# Nanobody variants against an Ahtivirus 2OG-Fe(II) oxygenase

Target, the 2OG-Fe(II) oxygenase from Ahtivirus sagseatwo: MTLLNLFPCPIIREPAHPEENYHQVQQEIIPILKAVEEGDLECVSYIYRECKKDKQQAKVGNVLPSWEIEDDLIGKYNLVNLEKRIYESLGKYLAFIKSNKSEQNKENKSVKIKCSWINIAERNKSHDIHAHPGYDIAGIYYFRVSEEQGGITFNNPNAMVYNGNFPEGQMTPMSMEIIPQDGDLFLFPAWLQHGTRPNKSDSPRVSISFNINIE

Starting nanobody, numbered sequentially along the chain: QVQLVESGGGSVQAGGSLRLSCVASGDTFRFYAVGWFRQAPGKEREGVAALLWSSGSTYYADSVKGRFTVSLDNAKNTVYLQMNSLKPEDTALYYCAANGLGRVGDPLSTDKDYWGQGTQVTVSA

Here is the predicted structure of the unmutated complex.
Amino acid sequence: MTLLNLFPCPIIREPAHPEENYHQVQQEIIPILKAVEEGDLECVSYIYRECKKDKQQAKVGNVLPSWEIEDDLIGKYNLVNLEKRIYESLGKYLAFIKSNKSEQNKENKSVKIKCSWINIAERNKSHDIHAHPGYDIAGIYYFRVSEEQGGITFNNPNAMVYNGNFPEGQMTPMSMEIIPQDGDLFLFPAWLQHGTRPNKSDSPRVSISFNINIE
Amino acid sequence: QVQLVESGGGSVQAGGSLRLSCVASGDTFRFYAVGWFRQAPGKEREGVAALLWSSGSTYYADSVKGRFTVSLDNAKNTVYLQMNSLKPEDTALYYCAANGLGRVGDPLSTDKDYWGQGTQVTVSA
Repeated sequence: MTLLNLFPCPIIREPAHPEENYHQVQQEIIPILKAVEEGDLECVSYIYRECKKDKQQAKVGNVLPSWEIEDDLIGKYNLVNLEKRIYESLGKYLAFIKSNKSEQNKENKSVKIKCSWINIAERNKSHDIHAHPGYDIAGIYYFRVSEEQGGITFNNPNAMVYNGNFPEGQMTPMSMEIIPQDGDLFLFPAWLQHGTRPNKSDSPRVSISFNINIE
Repeated sequence: QVQLVESGGGSVQAGGSLRLSCVASGDTFRFYAVGWFRQAPGKEREGVAALLWSSGSTYYADSVKGRFTVSLDNAKNTVYLQMNSLKPEDTALYYCAANGLGRVGDPLSTDKDYWGQGTQVTVSA
């Protein structure tokens, strides 16, 4: 008898390493926060930008249209160490998804980071559940986060509703929350709905999002 | 404009050692993976040892594990292959090769963007 778990949502979480690369990535991002304080909002999340334009009413969108998001934080600030971290994690992620190791040894995948932006979530701010249509893989790098600042949530893509006494299992939760740490890198399918819990602290949660296409 | 130049090849008796060097020049800070590949007469080119440029994580073909060591000197942009306990089966033309960040996968894959001219290693019985 074999247990089959079908239709997985492959997500990787790669924790920070106490390595030179981690510290180099963190140092690259610090100047961006100063630029934001000085009014450079170009590569800041759409939601944050709309909050700064309209103090009476903040837009909190479920899905950002892919054709309207052209931000290139990595290119604008020349975040070479973050870019290297993303591509290395992406190589591991794609290898994890593949079932045939002999085919993995023969072919590289052409991949491209299509856009990147910084998210700043102040007290009581969250990101509504959304996906990234038009992309293959979505990712998030956590620059600064604590347990009180809310975790990333993923929605179960199965529209099944349990109305009986079926035992709880991997398919039972309608959503999962993962509490990130500084330097965590997540990669997941761009079709996977996700969001964040509200920040309950007085300091901002800071992360960098990016979308990737396989060519 | 990326150039890879191998050196350190030669002839050695079985059980001996050699150290290969690959000096990289040009736009090397955008490398994803770099490594050593070899082609024996009548055989296809194969991955021997490689590393991820940023993290330094190393990868080895099963046939060379425990005998060969790949390393990177960031200050010199130089990739080394230390080859110990050499066997006649290790006789081949050895290439240094690399690919850029936009192409990801197995570091030992022969699907590389940049190739050196190669350096001959001959191991006599």

All structures and effects described here come from computational models and have not been checked by experiment.

## 1. G102->Y

G102->Y gives a large predicted loss. In the nanobody's CDR3, G102 makes a backbone-to-backbone hydrogen bond with target V111, but with tyrosine there the complex cannot be placed reliably. Such a close approach may leave no room for a side chain.

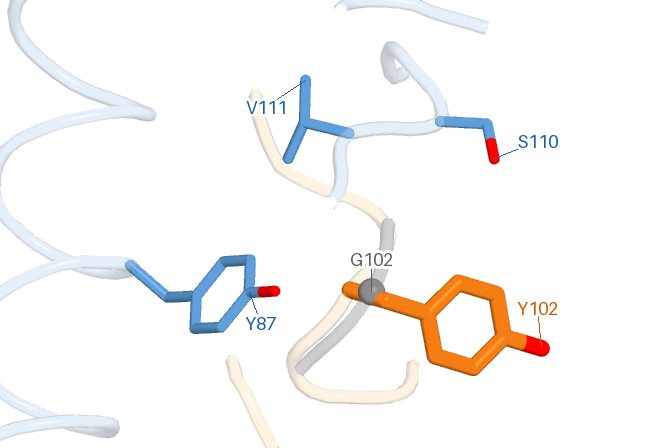
G102->Y near target Y87, S110 and V111, with the old side chain gray, the new one orange and target residues blue. Only one of the repeated predictions is pictured each time, with dashes for its possible hydrogen bonds; the description keeps to bonds found in a majority of the models.

## 2. L101->I/D111->L/K112->N

L101->I/D111->L/K112->N is computed to be strongly unfavorable. In the starting CDR3, L101 lies against target E83, K84 and Y87, D111 hydrogen-bonds to target N108, and K112 only grazes N108. No dependable binding mode emerges. Altered leucine packing or the missing polar side chain at 111 could be responsible, but neither is isolated.

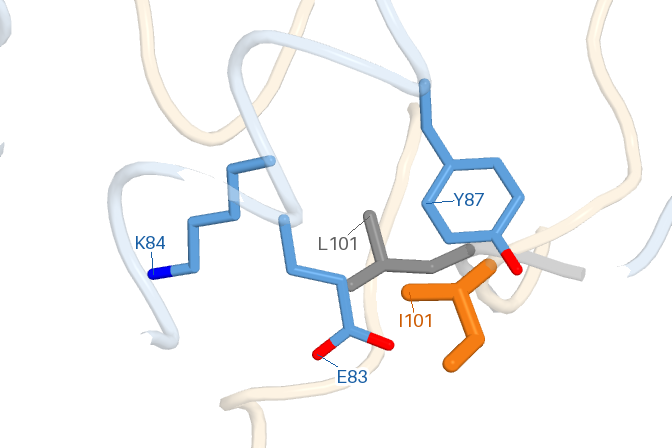
L101->I beside target E83, K84 and Y87, with the variant laid onto the earlier design's pose.

## 3. N99->Q

N99->Q leaves predicted binding essentially unchanged. CDR3's N99 hardly reaches target N108, whereas the longer glutamine hydrogen-bonds to it, and binder R103 settles against target N108 and K109. These added contacts bring no clear benefit, and the starting design remains the running best.

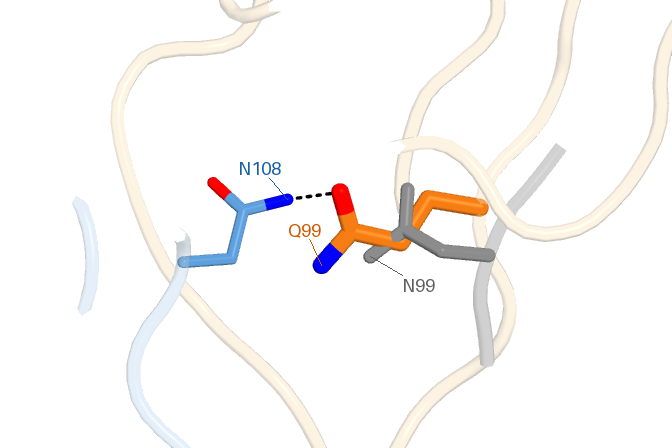
N99->Q with target N108.

## 4. W53->Y/S55->M/D106->P

W53->Y/S55->M/D106->P is predicted to bind better. In CDR2, W53 only brushed target K84 and E88, while Y53 makes a backbone hydrogen bond to E88. M55 gives up serine's side-chain bond to E88 but keeps the backbone one, and its long, flexible chain spreads over target E14, H17, R85 and E88.

CDR3 position 106 stays in marginal contact. Elsewhere, binder S57 gains a hydrogen bond to target K92, and binder R103 rests on target N108. The methionine's wider packing is a plausible contributor, though the substitutions arrive together. All three enter the running best.

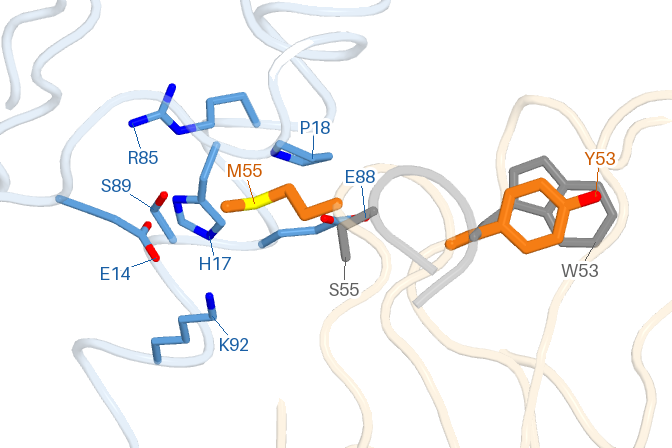
S55->M and W53->Y among target E14, H17, R85, E88 and K92.

## 5. R30->K/L52->I/G102->S

A large predicted loss follows R30->K/L52->I/G102->S. In the running best, CDR1's R30 forms a salt bridge with target E83, CDR2's L52 sits against target E88, and G102 pairs with the target V111 backbone. The substitutions look conservative, yet the variant has no trustworthy pose. Its cause cannot be narrowed to one position.

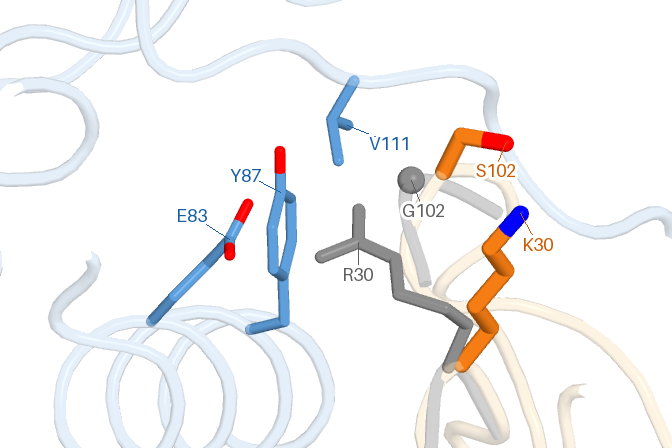
G102->S and R30->K near target E83, Y87 and V111, with the variant laid onto the earlier design's pose.

## 6. Y32->V/Y53->G/G102->H

Y32->V/Y53->G/G102->H is predicted to bind far worse, with no reliable placement. Valine removes the CDR1 ring that covered target Y87 and E88. Glycine may loosen CDR2 where Y53's backbone bonded to E88, and histidine adds bulk next to target V111. Any of these could contribute.

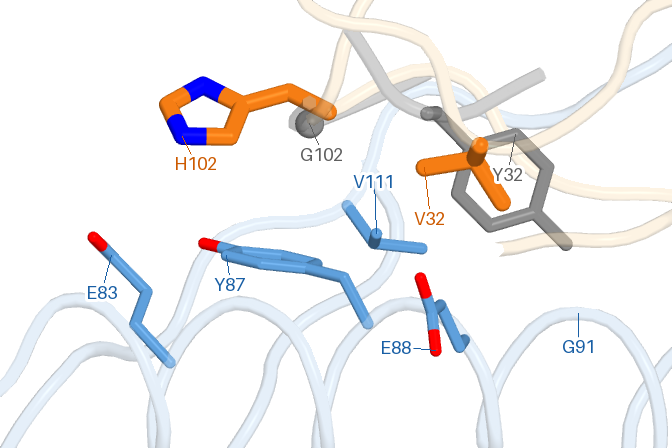
G102->H and Y32->V near target Y87, E88 and V111.

## 7. M55->S/V104->I/P106->D

M55->S/V104->I/P106->D is computed to be unfavorable. Serine regains its side-chain bond to target E88 but forfeits methionine's broad packing. The bonds from binder Y53 to target E88 and binder S57 to target K92 also disappear.

In CDR3, I104 preserves valine's contacts with target Y87, L90 and G91 and with V111, along with its backbone pairing to target K109. D106 remains peripheral. The contacts point toward CDR2 as the source of the loss, without proving it.

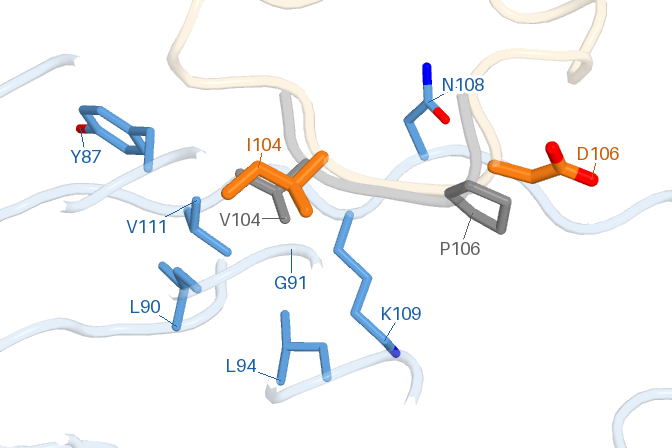
V104->I and P106->D near target Y87, L90, G91, N108, K109 and V111.

## 8. S57->E/V104->K/P106->N

For S57->E/V104->K/P106->N, the predicted loss is large and the binding mode uncertain. Binder S57 had bonded to target K92, and P106 made little contact. V104 occupied the largely nonpolar patch around target Y87, L90 and V111, where burying a charged lysine would probably be costly. The other substitutions may share the blame.

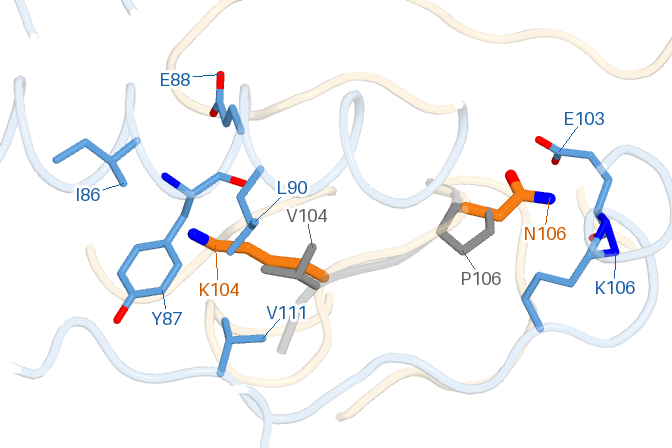
V104->K and P106->N near target Y87, L90, K106 and V111, with the variant laid onto the earlier design's pose.

## 9. P106->A

P106->A yields a large predicted gain and joins the running best. Proline only skimmed target E103, K106 and N108. Alanine nestles against target K106, E107 and N108, and the backbones of binder A106 and G105 both hydrogen-bond to N108. This comes despite losing binder S109's bond to the target K106 backbone and binder D111's backbone bond to N108.

Removing the proline ring restores a backbone NH and relaxes the loop. Since aspartate also has that NH yet made little contact, alanine's small, neutral side chain probably matters too.

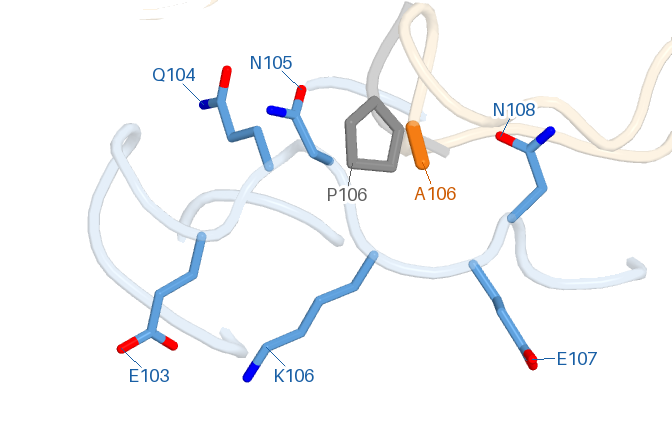
P106->A beside target residues E103 through N108.

## 10. R103->N

R103->N is computed to be highly unfavorable. The CDR3 arginine lay along target N108, and with asparagine no convincing complex forms. The shorter side chain may lack the reach to pack there or to support the loop, though this modest contact does not fully explain so large an effect.

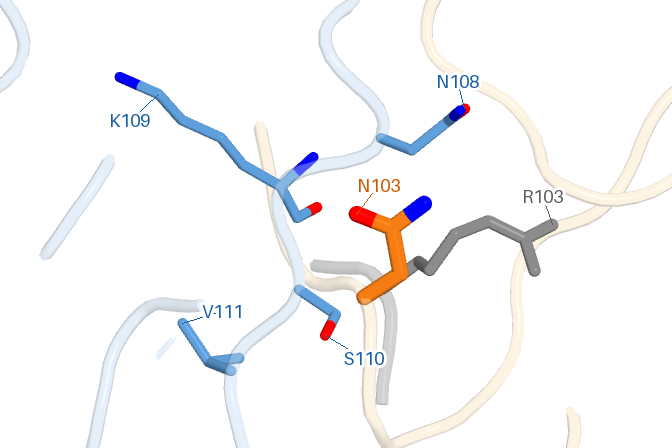
R103->N near target N108, K109, S110 and V111.

## 11. S57->D

S57->D brings a predicted gain and is carried forward. Serine's hydrogen bond to target K92 becomes a salt bridge with added packing, and the aspartate also hydrogen-bonds to target H17. Binder F29 picks up contact with target V80, and binder D111 bonds to target N108. Pairing with the lysine apparently outweighs repulsion from nearby target E14.

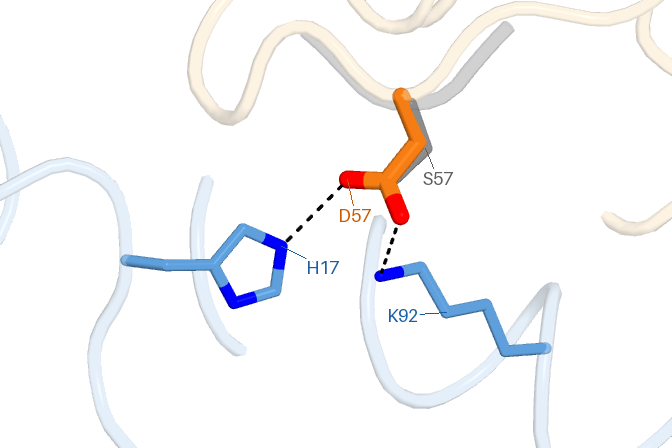
S57->D with target H17 and K92.

## 12. L52->I

The L52->I variant is predicted to bind much worse. Isoleucine keeps leucine's contact with target E88 and also reaches target K92, while binder S54 gains a hydrogen bond to E88. However, binder Y32 loses its packing on target Y87, binder L101 leaves target E83, and binder Y53's backbone bond to E88 breaks. Branching closer to the backbone may displace neighbors in all three CDRs.

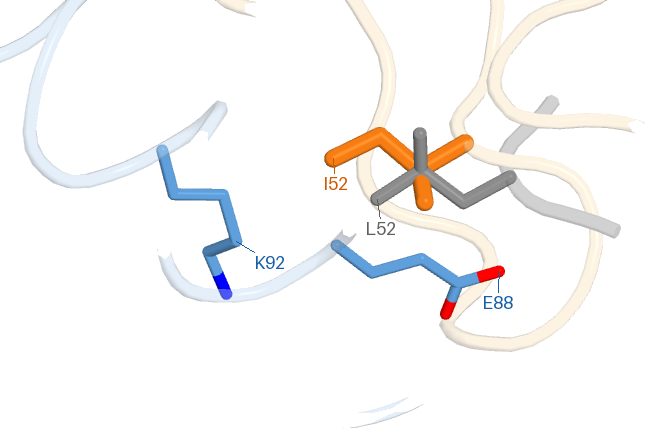
L52->I with target E88 and K92.

## 13. S54->R

S54->R produces a large predicted loss. The CDR2 serine fitted against target K84, with its backbone bonded to target E88. Arginine keeps that bond and adds hydrogen bonds to target Q24 and N81, but brings a positive charge close to K84. Binder F29 gains packing on K84, while binder Y32 loses target Y87. Repulsion and crowding likely cost more than the new bonds return.

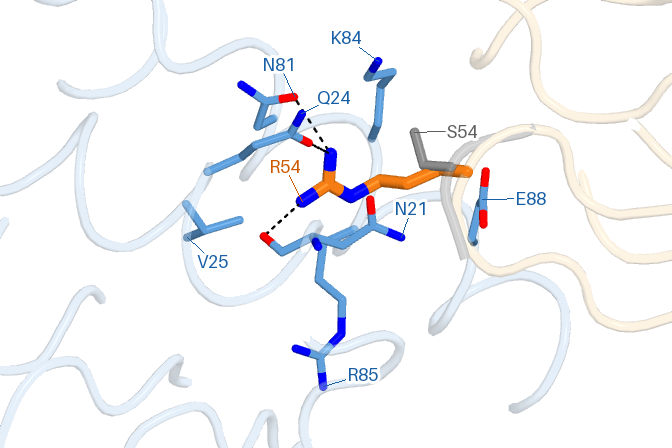
S54->R among target Q24, N81, K84, R85 and E88.

## 14. G102->L

G102->L is predicted to bind far worse. Glycine's backbone pairing with target V111 gives way to an uncertain pose. Tyrosine and leucine are each unfavorable alone, as are the combinations containing serine or histidine. This suggests a need for glycine's minimal size or its unusual backbone freedom.

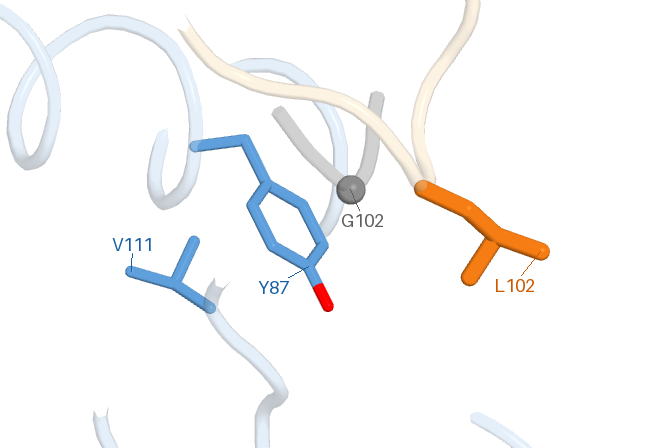
G102->L near target Y87 and V111, with the variant laid onto the earlier design's pose.

## 15. S109->W

With S109->W comes a large predicted loss. In the running best, this CDR3 serine again hydrogen-bonds to the target K106 backbone, whereas the variant cannot be positioned with confidence. Variant 9 improved while losing that bond, so tryptophan's bulk is the likelier problem.

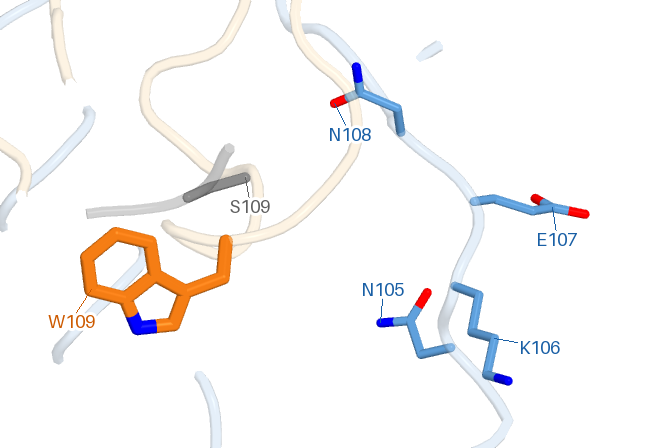
S109->W near target N105, K106, E107 and N108.

## 16. L52->K

L52->K is computed to be strongly unfavorable. Leucine's packing against target E88 is replaced by no credible arrangement, even though lysine could in principle pair with that glutamate. Taken with the isoleucine result, this suggests that the position depends on leucine's particular nonpolar shape.

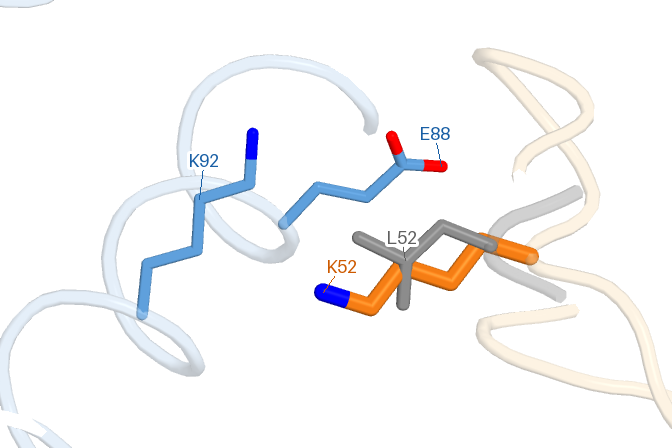
L52->K near target E88 and K92.

## The final design

The overall best is variant 11, which carries W53->Y/S55->M/S57->D/D106->A relative to the start. It is predicted to bind far better, with a confidently modelled interface.

Final sequence: QVQLVESGGGSVQAGGSLRLSCVASGDTFRFYAVGWFRQAPGKEREGVAALLYSMGDTYYADSVKGRFTVSLDNAKNTVYLQMNSLKPEDTALYYCAANGLGRVGAPLSTDKDYWGQGTQVTVSA

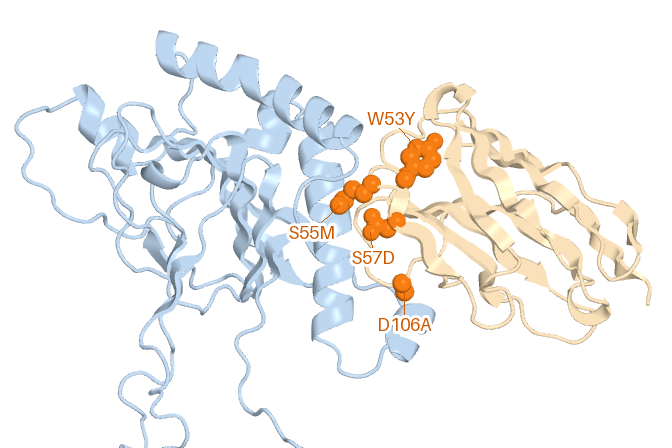
The final complex, with the target pale blue, the binder pale orange and side chains that differ from the start shown as orange spheres.

## What the target wants

The predictions favor a binder that grips both the target helix around E83 to K92 and the stretch from N105 to V111. On the helix, binder R30 supplies a positive charge for target E83, while binder F29, Y32 and L101 provide aromatic and aliphatic packing. CDR2 surrounds target E88 with backbone hydrogen bonds from positions 53 to 55. The favored side chains there are leucine at 52, a small serine at 54, a long nonpolar methionine at 55, and aspartate at 57 facing target K92 and H17.

CDR3 relies heavily on backbone bonds to target N108, K109 and V111. Here the models favor glycine at 102, arginine at 103, a compact hydrophobe at 104, alanine at 106 and a small side chain at 109, with binder D111 also bonding to target N108.

The predictions argue against side chains at 102, proline at 106, bulk at 109, shortening R103, reshaping L52, and a large positive residue beside target K84. Charge at 104 is also suspect, though it appears only in combination. Extra contacts alone do not ensure a predicted gain, especially when existing packing is lost.